Side-chain changes in a minibinder against a filarial ZP domain

The starting design is a 63-residue minibinder that lays its fourth strand alongside a strand of its target, a ZP domain-containing protein from Filarioidea. All structures and binding effects described here are computed, and none is measured.

Target sequence: MKSKNDQYISLVNNEVRVQIDSLTVYGGHNLSNPADNCTFTLHRTNCNKPPIEENETIAWNTRICFQWHCNIYEHAIRVENCWVGSKYHPVYLITADGCSSETTMISTPRYDSKMQKALSLGWLSVRQVGFTYLRLKCHIQICHVCDDECTLLTPPMNCTDYSNSYNHYRQIAYIS

Starting design: MIEKLKGIKIPGWKILDVQQVAENVYVLIYKRGNVKKYVRLTVNPKTGEMKPRSSLIIFPEEQ

A model of the two together, with the target as the first chain:
Amino acid sequence: MKSKNDQYISLVNNEVRVQIDSLTVYGGHNLSNPADNCTFTLHRTNCNKPPIEENETIAWNTRICFQWHCNIYEHAIRVENCWVGSKYHPVYLITADGCSSETTMISTPRYDSKMQKALSLGWLSVRQVGFTYLRLKCHIQICHVCDDECTLLTPPMNCTDYSNSYNHYRQIAYIS
Amino acid sequence: MIEKLKGIKIPGWKILDVQQVAENVYVLIYKRGNVKKYVRLTVNPKTGEMKPRSSLIIFPEEQ
Repeated sequence: MKSKNDQYISLVNNEVRVQIDSLTVYGGHNLSNPADNCTFTLHRTNCNKPPIEENETIAWNTRICFQWHCNIYEHAIRVENCWVGSKYHPVYLITADGCSSETTMISTPRYDSKMQKALSLGWLSVRQVGFTYLRLKCHIQICHVCDDECTLLTPPMNCTDYSNSYNHYRQIAYIS
Repeated sequence: MIEKLKGIKIPGWKILDVQQVAENVYVLIYKRGNVKKYVRLTVNPKTGEMKPRSSLIIFPEEQ
């Protein structure tokens, strides 16, 4: 029923707006402003729902689908270096290797067969007393599918929350 | 069970408390400085398997 942690939770704003900072997109072959072809959106419940708009608020227990999509010809992507919170109090969600560092908050992204769209499921369960918004920032590494290094970068490998070979299988199929 | 769960370590975090919130459901409460982390954990009653299900991180008021 009620617990001591429920009392602690009541001390912070439950509902916050999410300010999604502009994606930083780097890599690839001679691309001008590759971020212009990329989107980062949040969706309630699953990514088939409409994107959450800037003026909407979310509770700390709202189920979120995170979606990254870069429509860049013959390039694959890896989502990396995501954090939520504020510049002074970041909680890192996805590290430089593309794996989740807070697996109870966000799953490591799963990629489509072309390695151009990525999805994660989770919650934005970070709050700061006195704040009514969260900043959310992510980076996207892109690489040309013909580069040898692209196989090593996309998708990330050996993440602790990969419980099946789904991403590994798609990487093999994508390259072969 | 609560005393056993207090032994679960998260690097960089100090355990403060463990509370049972439902049958086979516990909340582990950690701190790192002024920051609190709450981890909801379920225990499979047949196998004893422990699974963290969600977490919440709360930062204190800015000084």

Binder I57 and F59 make backbone hydrogen bonds with target S125, R127 and V129, and both side chains rest on target V91. Around this core, binder L56 lies against target W60, binder K37 forms a salt bridge with target E102, and binder Q19 hydrogen-bonds to target S3.

The first mutant, R53W/E62L, alters two binder residues that only graze the target, R53 at W123 and E62 around Y88, H89, Q128 and F131. It is expected to be a weaker binder and is set aside. L62 does settle against target H89 and F131, so added nonpolar contact is apparently not enough.

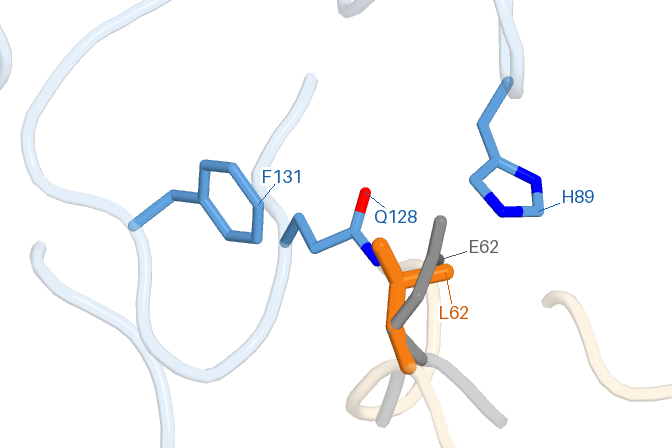
E62L near target H89, Q128 and F131, with the old binder laid onto the new pose, the old side chain gray, the new one orange and target residues blue. The close-ups each come from a single predicted structure, whose polar contacts are dashed; the description keeps to bonds found in a majority of the models.

In I29V/L56I, the original I29 brushes target N5, while L56 contacts target W60 and S125. Predicted binding is about the same, so the starting design stays. The pose shifts, I56 keeps target W60 and trades S125 for I9, and binder R32 gains a hydrogen bond to the backbone of target P90. Position 56 seems to accept either aliphatic shape.

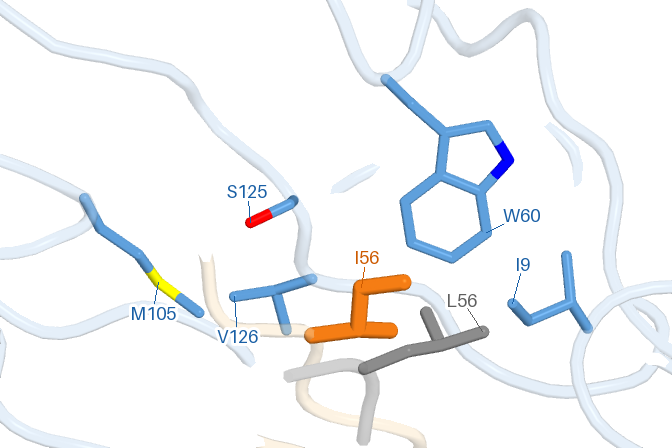
L56I with target I9, W60, M105, S125 and V126.

F59L/P60E replaces the ring that sits against target H89, V91, V126 and Q128, along with a proline that skims target Q128 and V129. Little difference is expected, and neither change is kept. L59 preserves the strand pairing and all the packing except H89, which binder E62 picks up, while binder E61 leaves target V129. An aromatic ring appears dispensable here.

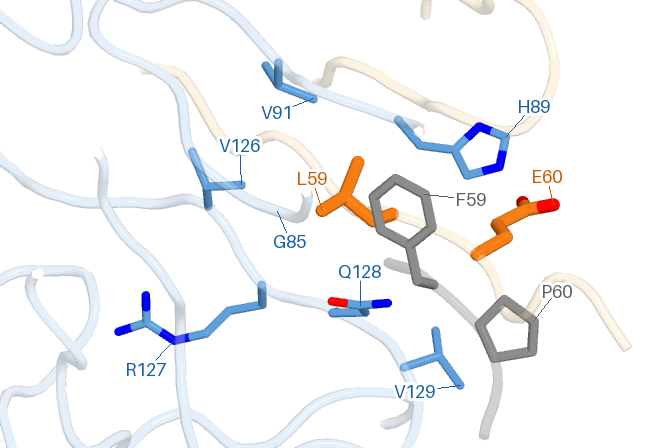
F59L/P60E with target H89, V91 and V126 through V129.

Q20E/V43I involves two binder positions with no lasting target contact. The pair is expected to hurt and is dropped. The new residues make no steady contact either, so the interface offers no explanation.

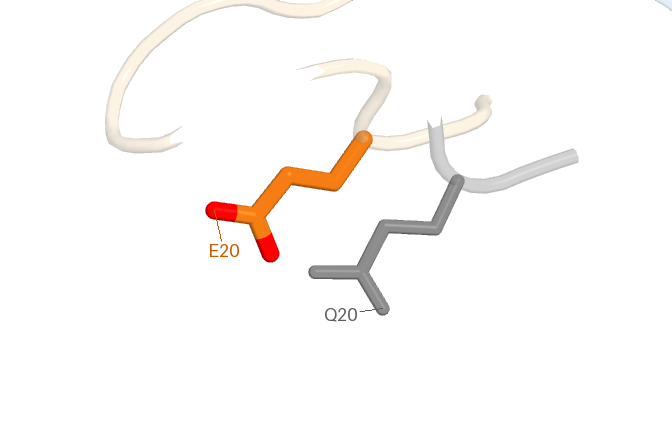
Q20E, with no target residue close enough to draw.

V21F/I58W enlarges V21, which lightly touches target S3 and N5, and I58, which rests on target V12. This is expected to be a far weaker binder, and the starting design stands. The mutant cannot be placed reliably on the target. Excess bulk is a plausible cause, though neither change can be singled out.

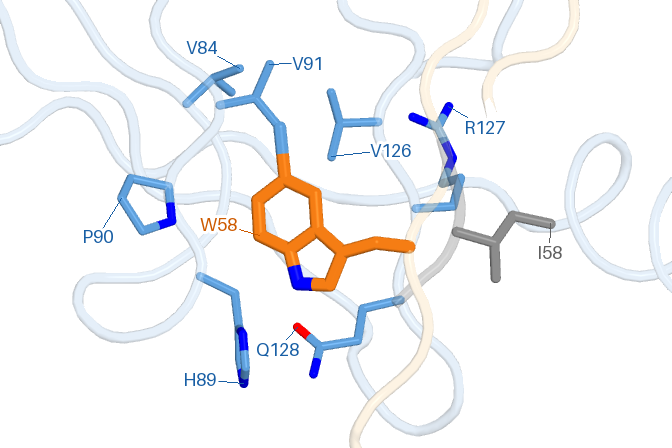
I58W with target H89, P90, V91 and V126 through Q128.

D17Q/F59L pairs a change at D17, which has no steady partner, with another replacement of the ring against target H89, V91, V126 and Q128. Together they are expected to help, and this becomes the best design so far. In a shifted pose, L59 holds all four contacts and the strand pairing. Binder P60 gains target H89 and binder E62 hydrogen-bonds to target S86, although binder L56 and I58 lose target W60 and V12. The smaller leucine may let the following loop settle, but it brought no gain alongside P60E, so the credit belongs to the pair.

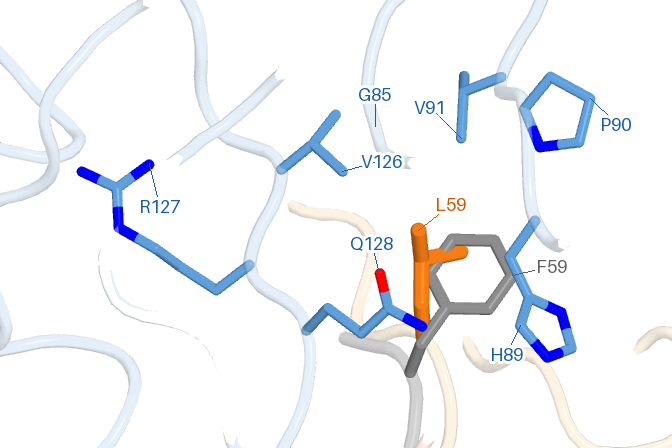
F59L with target G85, H89, V91, V126 and Q128.

On that background, Y38F/P60A alters a tyrosine lying on target Y8 and a proline that now contacts target H89 and makes a backbone hydrogen bond to target Q128. Weaker binding is expected, so both are left behind. F38 moves to target N5, A60 only grazes target V129, and the bond from binder E62 to target S86 disappears. Losing proline's rigidity may loosen the loop, though the missing tyrosine hydroxyl could also matter.

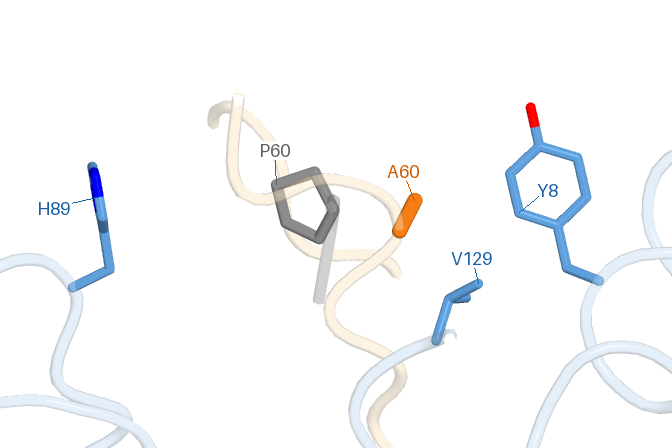
P60A with target Y8, H89 and V129.

With S54G/E61D, the outgoing serine just reaches target T104 and the glutamate lies against target V129. The changes are expected neither to help nor to hurt, and are not adopted. G54 has no steady contact, D61 retains V129, and binder L56 regains target W60 as the pose shifts. The shorter acid seems sufficient at 61.

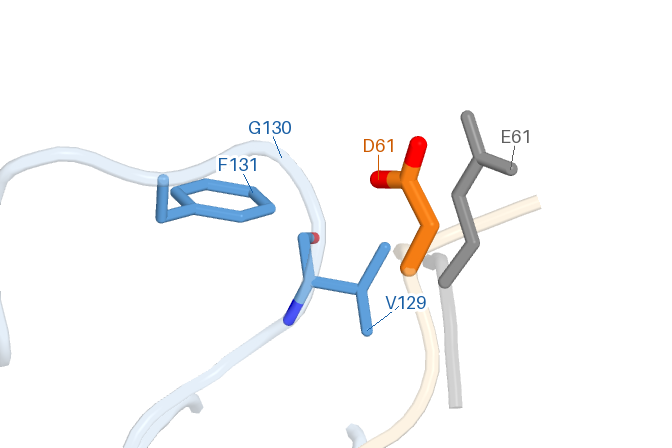
E61D with target V129, G130 and F131.

R40F/S54T changes the same serine near target T104, plus an arginine with no stable target contact. Predicted binding stays about level, and the best design so far is unchanged. F40 finds no partner, while T54 meets target W60, perhaps through its extra methyl group, without evident benefit.

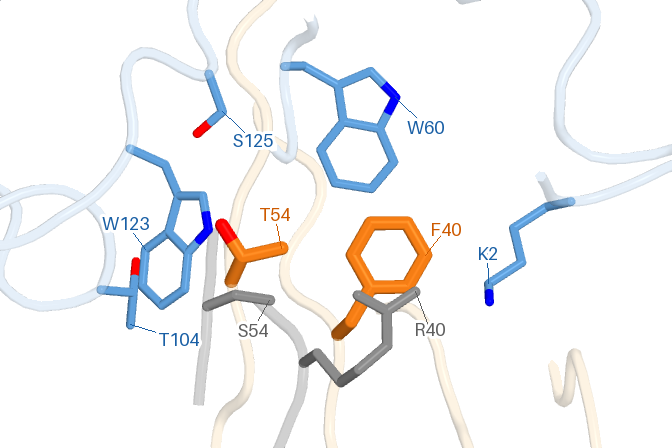
R40F/S54T with target K2, W60, T104, W123 and S125.

R40K/L59F swaps that unengaged arginine and restores phenylalanine where leucine contacts target H89, V91, V126 and Q128. The combination is expected to hurt, so R40 and L59 stay. F59 touches target G85 instead of H89, binder P60 also loses H89, and binder E62 comes off target Y88 and F131. K40 has no steady contact. This supports the idea that leucine better accommodates the loop, although position 59 is not changed alone.

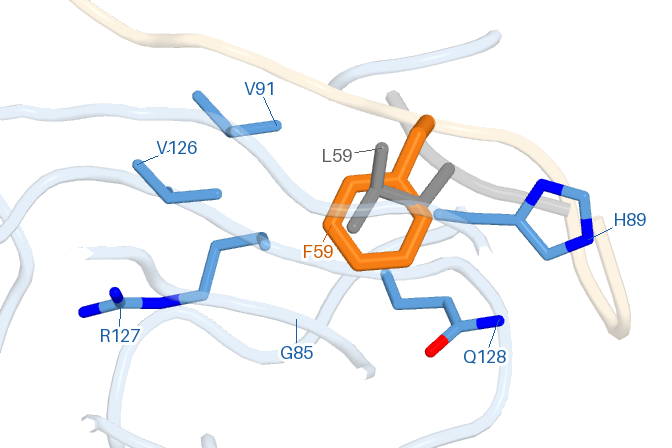
L59F with target G85, H89, V91, V126 and Q128.

In R40E/R53K, only R53 starts with even a light contact, at target T104 and W123. The mutant is expected to be a weaker binder and is discarded. K53 loses those contacts, E40 skims target Y8 and W60, and the shifted pose adds some packing elsewhere. The contacts do not clearly account for the decline.

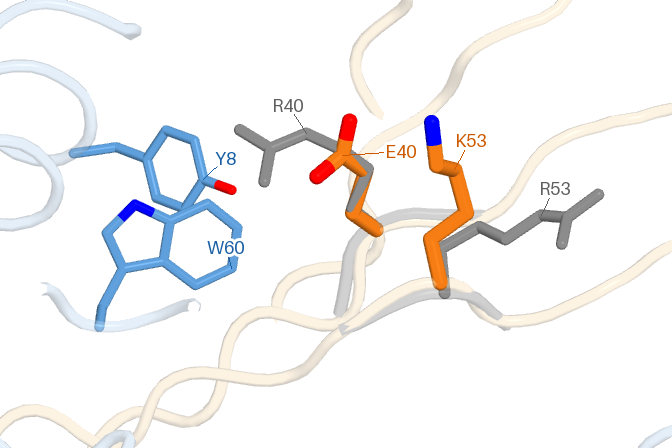
R40E/R53K near target Y8 and W60, with the old binder laid onto the new pose.

I57K/L59M changes both strand-pairing residues, I57 on target V91 and M105, and L59 on target H89, V91, V126 and Q128. It is expected to hurt badly and goes no further. No dependable pose emerges. Putting lysine's charge into a nonpolar patch is the likeliest cause, but the methionine may contribute.

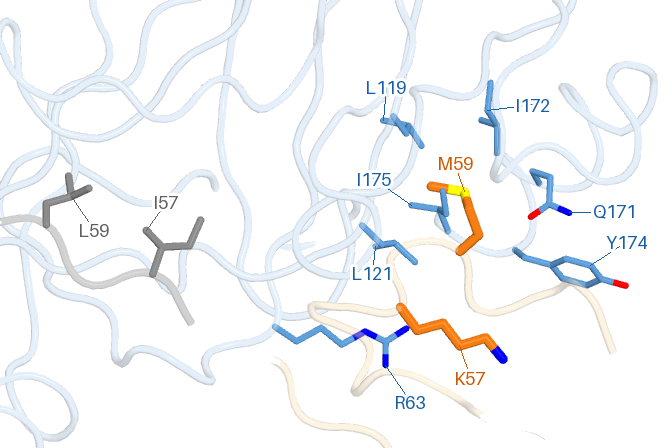
I57K/L59M laid onto the earlier design's pose, with target residues including R63, L119, L121 and Y174.

K37M/I58M replaces the lysine paired with target E102 and an isoleucine now resting on target L11. Binding is expected to weaken, and the mutant is not kept. M58 spreads across target Y8, L11, V12 and V129, but M37 has no partner and binder S55 loses its hydrogen bond to target T104. Binder R32 takes over the salt bridge, yet that and the broader packing apparently fail to make up for the original polar contacts.

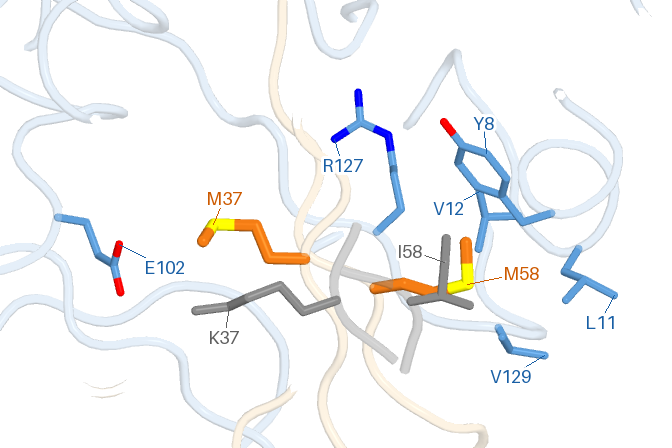
K37M/I58M with target Y8, L11, V12, E102 and V129.

L16I/E62D combines a change at L16, which has no steady contact, with shortening of an acid that hydrogen-bonds to target S86 and Q128 and lies against target Y88 and F131. This is expected to be a stronger binder, and both changes carry forward. D62 keeps all four partners, and the backbone of binder E61 gains a hydrogen bond to target H89. The shorter side chain may draw the loop closer, though an indirect effect of I16 remains possible.

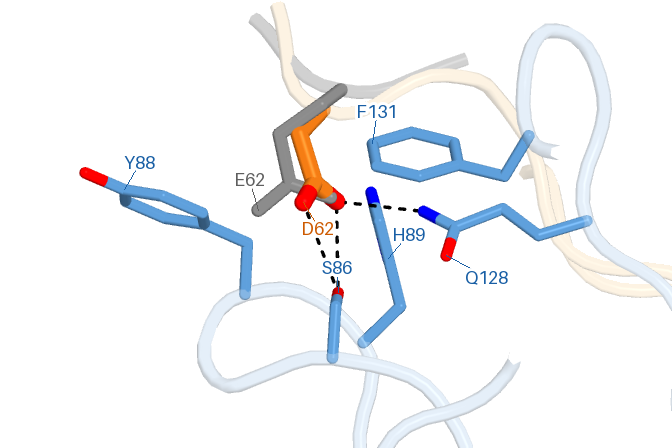
E62D with target S86, Y88, H89, Q128 and F131.

Q17E/Q19K puts charges at two first-strand positions that have no steady target contact in the best design so far. The pair is expected to help and is retained. E17 hydrogen-bonds to target N5, while K19 hydrogen-bonds to target S3 and forms a salt bridge with target D6. As the pose shifts, binder Y38 and L56 also gain target I9 and W60. The new polar contacts probably secure the target's N-terminal segment.

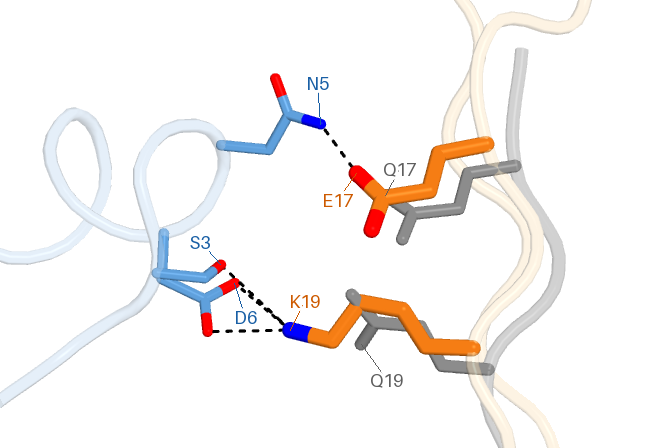
Q17E/Q19K with target S3, N5 and D6.

P52T/D62L replaces a proline grazing target T104 and Y169 and the aspartate engaging target S86, Y88, Q128 and F131. A weaker binder is expected, and neither change is taken up. T52 still brushes T104, but L62 has no steady contact, and binder S55 loses its bonds to target T104 and S125. Leucine cannot supply the acid's hydrogen bonds, which may explain the loss.

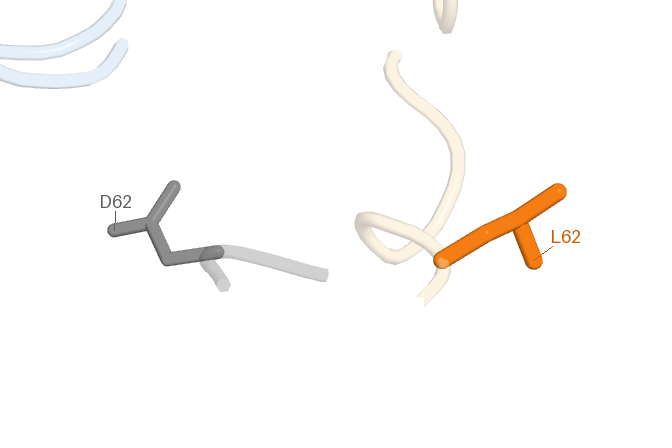
D62L, with the old binder laid onto the new pose and no target residue close enough to draw.

The best design overall carries L16I/D17E/Q19K/F59L/E62D. Its interface is confidently modelled, and it is expected to be a far stronger binder than the start.

Final design: MIEKLKGIKIPGWKIIEVKQVAENVYVLIYKRGNVKKYVRLTVNPKTGEMKPRSSLIILPEDQ

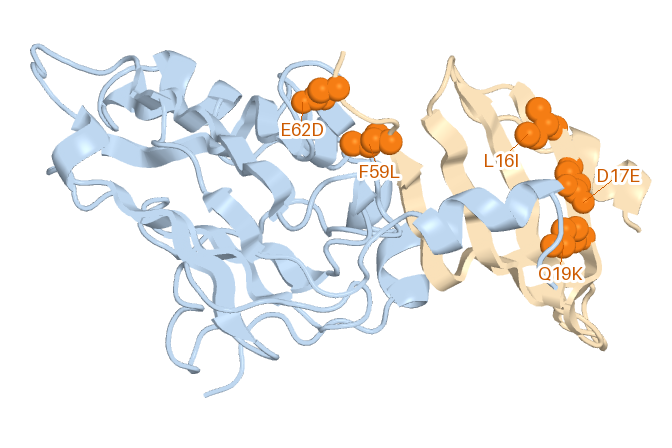
The final complex, with the target pale blue, the binder pale orange and side chains that differ from the start as orange spheres.

Against this target, the predictions favor a binder strand paired with target S125 through V129, with isoleucine at 57 and leucine at 59 covering the nonpolar patch around target V91. Medium-sized aliphatic residues at binder 56 and 58 suit target I9, V12 and W60. In the following loop, they favor proline at 60 and a short acid at 62, facing target S86 and Q128. Polar contacts complete the interface: binder E17 and K19 with target S3, N5 and D6, binder Y38 with the backbone of target N5, binder K37 with target E102, and binder S55 with target T104. Because the changes come in pairs, individual warnings are inferences, but the predictions argue against a charge at 57, bulky aromatics at 21 and 58 together, and nonpolar replacements at 37 or 62.